Biochemist: The target is a DUF4399 domain-containing protein from Sphingomonadaceae.

Its sequence is: MRFGSLTLAAALLLATPALAEVPIDPGQTATIRLSPQGELAYPVAPVPPHAPANHGAILSVDIDEPGLYHVALGAPGWIDVYRDGKPLASTGHRHGEPGSSIAKIVDFELAVGHYTLALSGMTGGEVSVSVSR

The starting minibinder is: DEMVKYIVSRLLQYFGDFAVDVEIDVYEDEELGLVFKIYAYVDGKIKVYKYYAKENKLEEVEA

Predicted complex (target, then binder):
């Protein structure tokens, strides 16, 4: 009689991976599942959140044309963009129009490259995110 | 400085959600490091905050 195979669930516990960056494509709207910020590996720690707005996400995006990009969120929250672990200053922000599905837009001047897009200070659930020119 | 620009842009993003106008002064304290003093015009009055970059701490202070 063999036991023990289940006891090796340690291998499953060893596979508690850190959350990976979720890739998104410019010009498309993605629906992003938000996670508690304590589970996320932010390049720079966000300002400590106030409950219940303690969720976020870590995304990646590849930019293949330079220019001014609009990062839009479907819910209140904070948007940061990083290149090579260094945060970028945004060049503007605004609220979405009343009645629209967009809550906030933050603008970034981006060169061609690979970027991390971090969301923080959000209520749990899902959010729509887009990056566009 | 790039770090100062980033922090200012982040604070403007944060306070822009509820303030009609925002003014930010930055100074360096010998013990506290970079301190950002924020004057946020909200509902006809000014609320004052300090952000301590070294500690990553934001607090409302008396005007």
């Amino acid at each position: 009689m063999r036991f023990g195979s289940l006891t090796l669930a340690a291998a499953l516990l060893l596979a508690t991976p850190a959350l990976a960056e979720v890739p998104i494509d410019p010009g498309q709207t993605a629906t992003i599942r938000l996670s508690p910020q304590g589970e996320l590996a932010y390049p720079v720690a966000p300002v400590p959140p106030h409950a219940p707005a303690n969720h976020g996400a870590i995304l990646s995006v590849d930019i293949d044309e330079p220019g001014l990009y609009h990062v839009a969120l479907g819910a209140p929250g904070w948007i940061d963009v990083y290149r090579d672990g260094k945060p970028l200053a945004s060049t503007g922000h605004r609220h979405g129009e009343p009645g629209s599905s967009i809550a906030k837009i933050v603008d970034f001047e981006l060169a061609v490259g690979h970027y991390t897009l971090a969301l923080s200070g959000m209520t749990g659930g899902e959010v729509s995110v887009s990056v566009s020119r | 400085d790039e770090m100062v620009k980033y922090i200012v842009s982040r604070l403007l993003q944060y306070f822009g959600d509820f303030a009609v106008d925002v003014e930010i002064d930055v100074y360096e304290d010998e013990e506290l490091g970079l301190v950002f003093k924020i004057y946020a015009y909200v509902d006809g009055k000014i609320k004052v905050y300090k952000y301590y970059a070294k500690e990553n701490k934001l607090e409302e202070v008396e005007a």

Structural biologist: Every structure and outcome we discuss is a computed prediction, not a measurement.

Biochemist: The first mutant combines R10→N and D17→T in the binder's helix. What do those residues touch, and how does it fare?

Structural biologist: R10 lies against target W78, forms a salt bridge with D80 and hydrogen-bonds to S120. Binder D17 hydrogen-bonds to target H95 and pairs with K104. The mutant ranks lower, so the starting design remains the parent sequence. No reliable bound arrangement emerges. The new side chains may fit those partners poorly, but neither edit can be blamed alone.

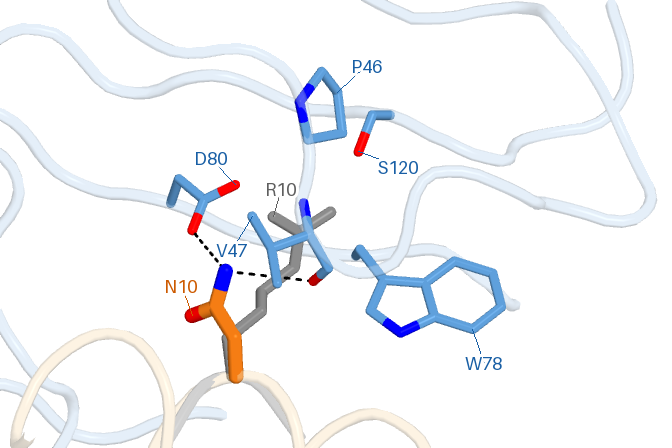
R10→N near target W78, D80 and S120, with the old side chain in gray, the new one in orange and target residues in blue. These views use one predicted model apiece and draw its polar contacts as dashes; a bond that most other predictions lack is treated as absent in the text.

Biochemist: What about L12→R, in the same helix?

Structural biologist: L12 hydrogen-bonds to target H93 through its backbone. The edit is predicted to be tolerated, with no real gain, so leucine stays. Arginine only grazes H93, while binder R10 picks up contact with target P46. The side chain at position 12 probably contributes little.

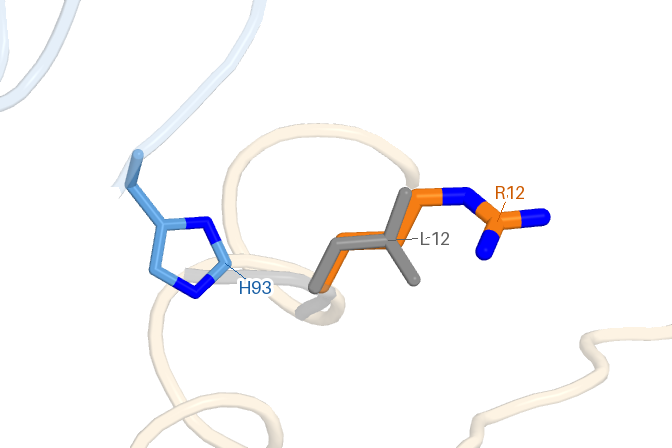
L12→R beside target H93.

Biochemist: And Y14→V?

Structural biologist: Y14 rests against target W78. The modelled interface improves, and V14 enters the parent sequence. Valine keeps the contact with W78, so a compact hydrophobic group may fit beside that indole more comfortably than a second large ring.

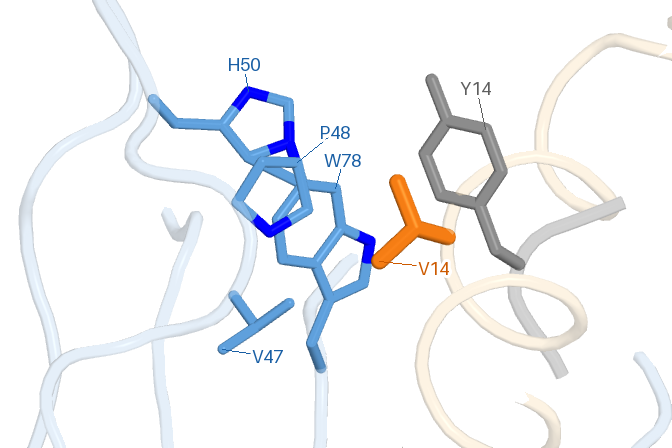
Y14→V with target V47, P48, H50 and W78.

Biochemist: Nearer the start of the helix, what does Y6→R do?

Structural biologist: Y6 hydrogen-bonds to target D80 and lies against both D80 and P87. The edit is predicted to be severely damaging and is dropped. The mutant cannot be placed on the target with confidence. Arginine could in principle pair with aspartate, but it probably cannot replace the ring's shape and firmly positioned hydroxyl.

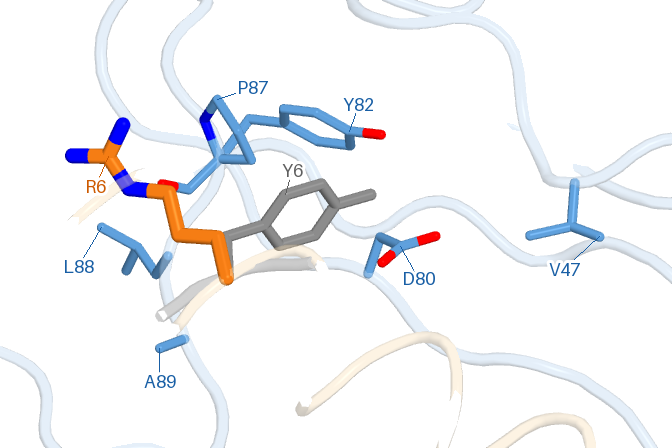
Y6→R among target D80, Y82, P87 and L88.

Biochemist: How does L11→M compare with the parent sequence?

Structural biologist: L11, also helical, just brushes target V47. The mutant ranks about level and is not carried forward. Methionine's contact is equally faint, and binder Y51 loses its packing against V47. This looks like a peripheral position where either hydrophobic residue serves.

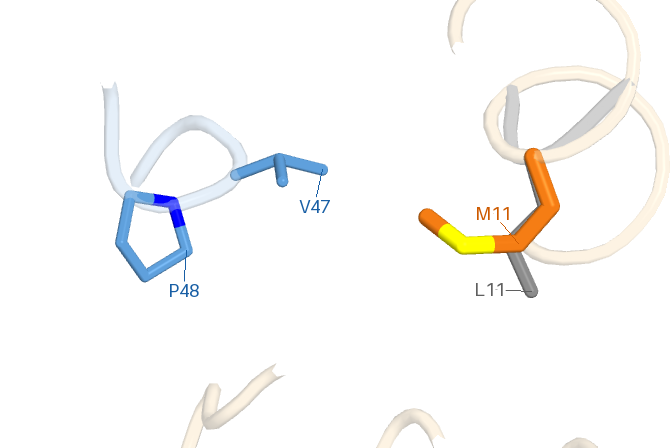
L11→M near target V47 and P48.

Biochemist: What happens with R10→Q?

Structural biologist: In the parent sequence, R10 lies across target V47, W78 and D80, with its salt bridge to D80 and hydrogen bond to S120. The mutant ranks far lower, so arginine stays. There is no dependable model of the complex, but a shorter side chain ending in a polar amide may cover this partly hydrophobic patch poorly.

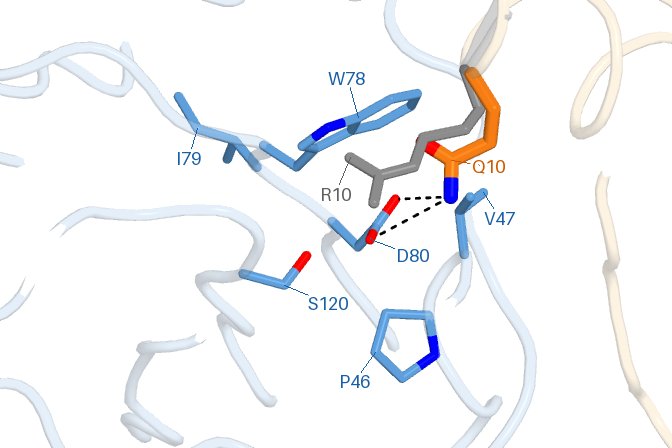
R10→Q with target V47, W78, D80 and S120.

Biochemist: And R10→Y together with G16→Y?

Structural biologist: R10 has those same partners, while G16, further along the helix, skims target H93 and H95. The pair is strongly disfavored by the calculation and is discarded. The binding geometry becomes uncertain. Either rigid ring might crowd the interface, though their effects cannot be separated.

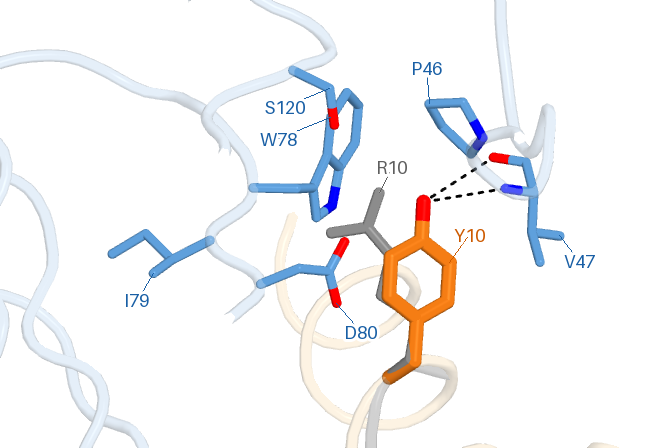
R10→Y with target V47, W78, D80 and S120.

Biochemist: What does I7→R do?

Structural biologist: I7 sits on the helix without a consistent target contact. The edit is predicted to be advantageous, and R7 joins the parent sequence. Arginine has no consistent partner either, so the contacts do not explain the gain.

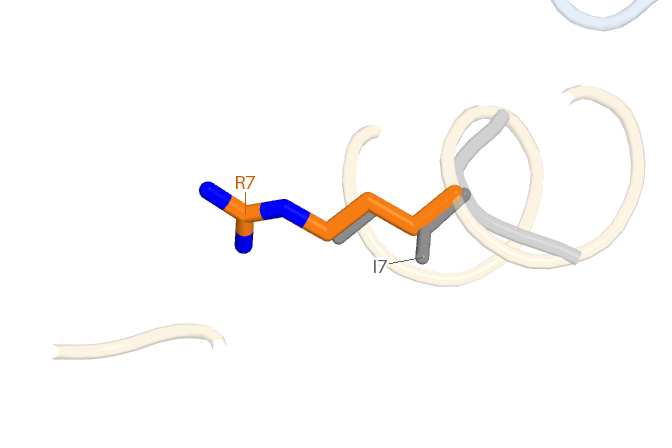
I7→R, with no target residue near enough to show.

Biochemist: How about Q13→S?

Structural biologist: Q13 reaches from the helix to target W78 and V106 and hydrogen-bonds to the backbone of I79. The mutant ranks far lower and is set aside. It has no trustworthy placement on the target. Serine can form hydrogen bonds, but is probably too short to reach that strand.

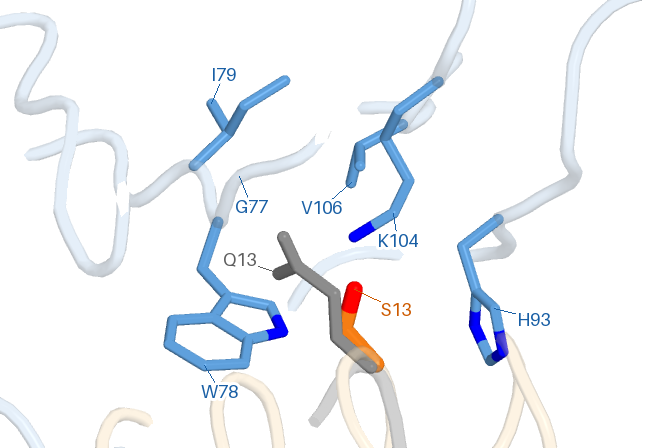
Q13→S, overlaid on the parent sequence's pose, with target W78, I79 and V106.

Biochemist: And Q13→M at the same position?

Structural biologist: This replaces the same glutamine, with its packing and its bond to target I79. It too is predicted to be severely damaging, so Q13 stays. Again no clear complex emerges. Methionine has the length but no amide, which suggests that reach alone cannot satisfy this site.

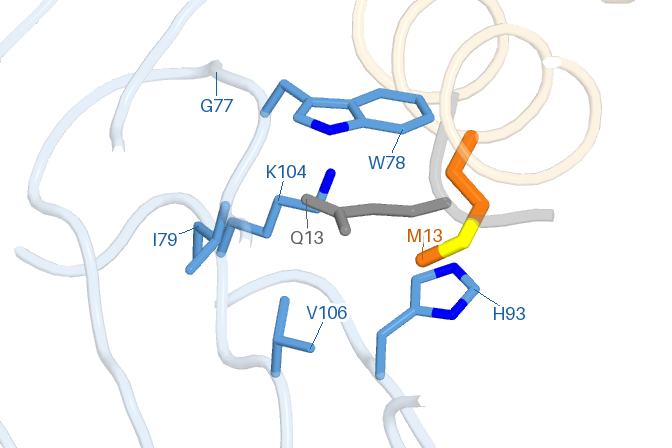
Q13→M with target W78, I79, K104 and V106.

Biochemist: In the binder's third strand, what about Y51→W?

Structural biologist: Y51 leans on target V47. The modelled interface deteriorates, and tyrosine is retained. Tryptophan makes only glancing contact with target P48, although binder N56 now settles against that proline. The larger ring may be unable to sit where tyrosine does.

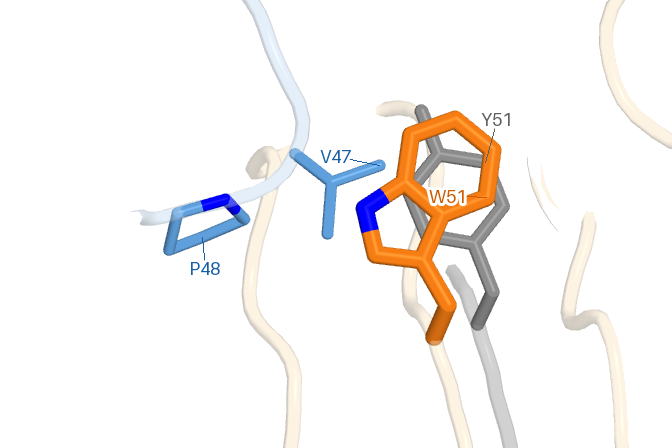
Y51→W beside target V47 and P48.

Biochemist: How does R10→M fare?

Structural biologist: R10 still covers target V47, W78 and D80, with polar bonds to D80 and S120. The mutant ranks higher and becomes the parent sequence. Methionine gives up both bonds but keeps the packing against W78 and D80. Binder Q13 gains a hydrogen bond to target K104, binder V14 and N56 meet target V47 and P48 respectively, and binder Y51 leaves V47. The salt bridge therefore appears dispensable, at least in this background. A long, flexible, nonpolar stretch may be what counts, since arginine and methionine supply one better than asparagine, glutamine or tyrosine.

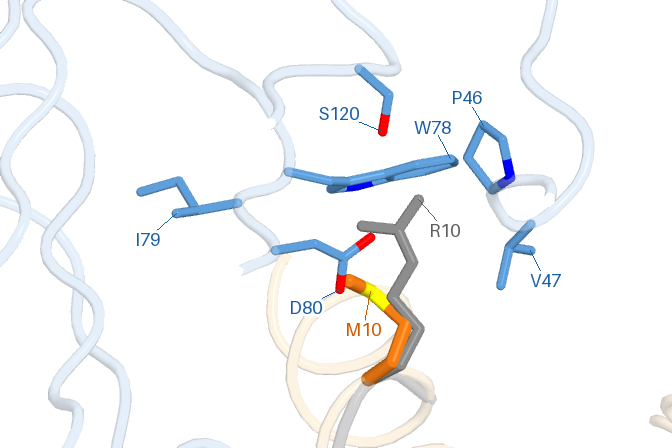
R10→M with target V47, W78, D80 and S120.

Biochemist: What about V20→P?

Structural biologist: V20 lies in a binder loop with no lasting target contact. The edit is predicted to be tolerated, but brings no clear benefit and is not kept. Proline finds no partner either, and the loop presumably accommodates its restricted backbone.

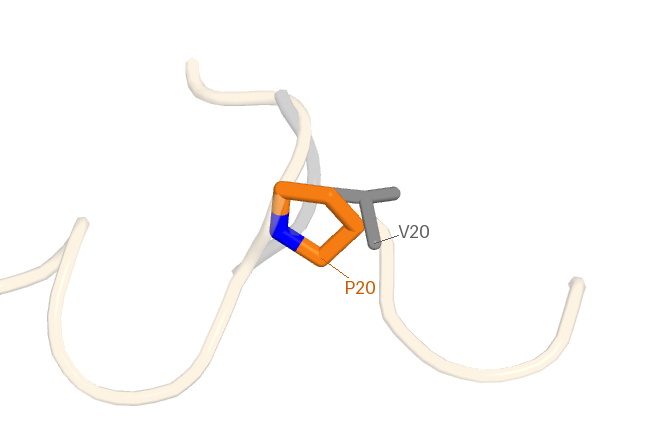
V20→P, with no target residue close enough to draw.

Biochemist: What do K5→D and F15→V do together?

Structural biologist: Both are on the helix, where K5 grazes target A89 and F15 has no regular partner. The pair is favored by the calculation, and both enter the parent sequence. The new residues are just as detached. Elsewhere, binder E2 gains a salt bridge to target K86, binder D17 a hydrogen bond to target H95, and binder L58 contact with target V47, while binder Q13 loses some packing against target K104. The binder may settle slightly differently, but neither edit can take the credit alone.

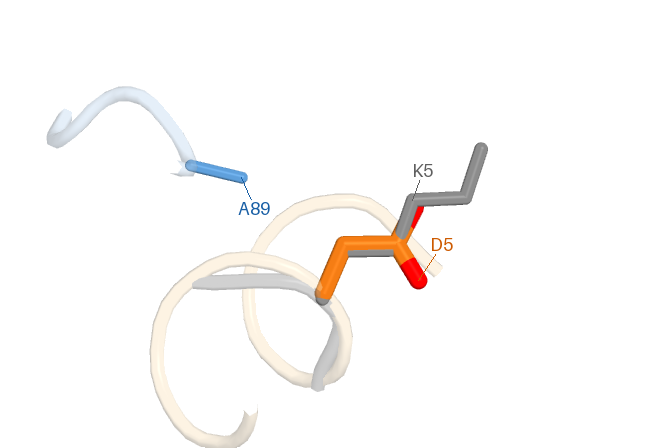
K5→D near target A89.

Biochemist: How does R7→E turn out?

Structural biologist: R7 now lightly brushes target V44. The mutant ranks far lower, so arginine stays. No convincing bound arrangement remains. So faint a contact cannot explain so large a loss, though reversing the charge might disturb longer-range electrostatics or the binder itself.

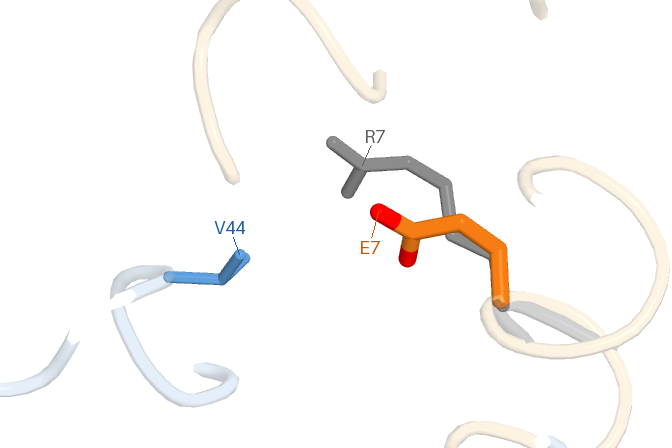
R7→E, overlaid on the parent sequence's pose, near target V44.

Biochemist: What about Q13→N?

Structural biologist: Q13 now nestles against target W78, H93 and V106, hydrogen-bonding to K104 and the I79 backbone. The modelled interface deteriorates sharply, and the edit is dropped. Asparagine keeps only the bond to K104, and binder M10 trades target W78 for V47. Taken with serine and methionine, this suggests that the site needs both the amide and glutamine's full length.

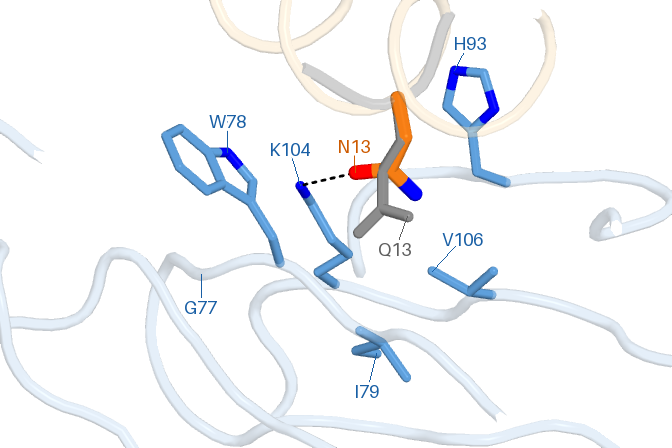
Q13→N with target W78, I79, H93, K104 and V106.

Biochemist: And Y6→I?

Structural biologist: Y6 lies against target D80, P87 and L88 and hydrogen-bonds to D80. The edit is strongly disfavored by the calculation, so tyrosine remains. Isoleucine touches target P87, L88 and A89 but loses D80, while binder M10 gains target P87 and loses W78. Tyrosine probably suits this spot by combining ring packing with a well-placed hydroxyl, which neither isoleucine nor arginine can do.

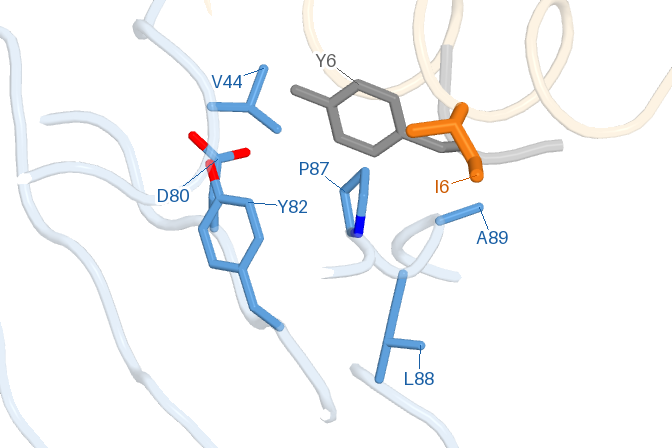
Y6→I among target D80, P87, L88 and A89.

Biochemist: What happens with R7→D?

Structural biologist: R7 has only its slight contact with target V44. The edit is predicted to be severely damaging and is not adopted. Aspartate finds no stable partner, and the salt bridge from binder E2 to target K86 disappears. Arginine outranks isoleucine and both acids fare badly, so charge plausibly matters here, perhaps because the binder is already acidic.

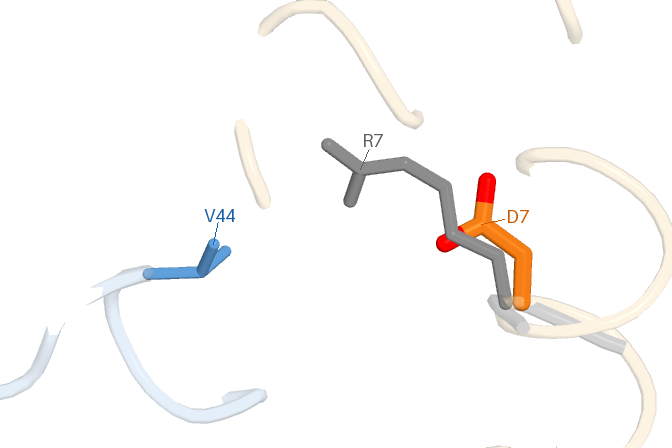
R7→D near target V44.

Biochemist: How does V14→Y fare in this background?

Structural biologist: V14 sits against target V47 and W78. Restoring tyrosine ranks lower, so valine stays. Tyrosine touches the same two residues, so the contacts alone do not explain the difference. Both comparisons at this position suggest that the smaller side chain fits better.

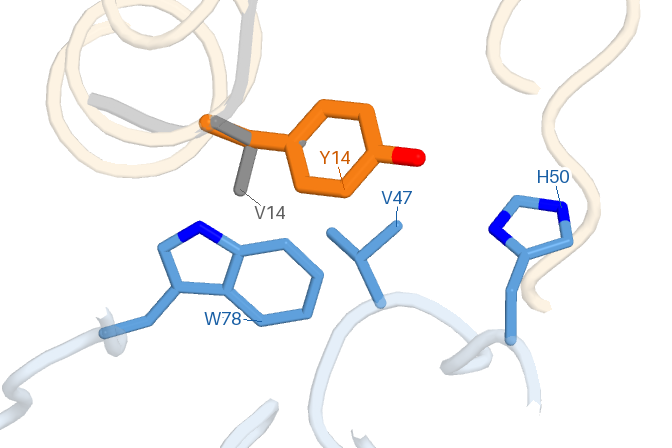
V14→Y with target V47, H50 and W78.

Biochemist: Which design is best overall?

Structural biologist: The one carrying K5→D, I7→R, R10→M, Y14→V and F15→V. It ranks far higher than the starting design, and its interface is predicted with confidence.

Its sequence is: DEMVDYRVSMLLQVVGDFAVDVEIDVYEDEELGLVFKIYAYVDGKIKVYKYYAKENKLEEVEA

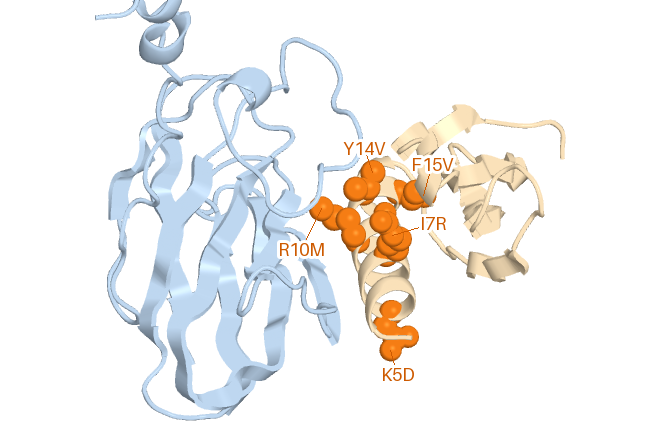
The whole final complex, with the target in pale blue, the binder in pale orange and side chains that differ from the start as orange spheres.

Biochemist: So what does this target want from a binder?

Structural biologist: The predictions favor a helix laid across target W78, I79 and D80, with binder positions 6, 10, 13 and 14 carrying the interface. They favor tyrosine at 6, to bond with target D80 and cover P87, and glutamine at 13, to reach the target backbone at I79. Beside target W78, they prefer flexible methionine at 10 and compact valine at 14.

Around that core, the model pairs binder E2 and D17 with target K86 and K104, and hydrogen-bonds binder S9 and the L12 backbone to target S90 and H93. Binder N56 and L58 rest on the target loop from P46 to P48. Most of these supporting roles are not tested individually.

The predictions argue against shortening binder Q13 or removing its amide, putting arginine or isoleucine at 6, using glutamine at 10, or enlarging 14 or 51. At 7 they favor arginine and strongly disfavor acids, even though that position hardly meets the target.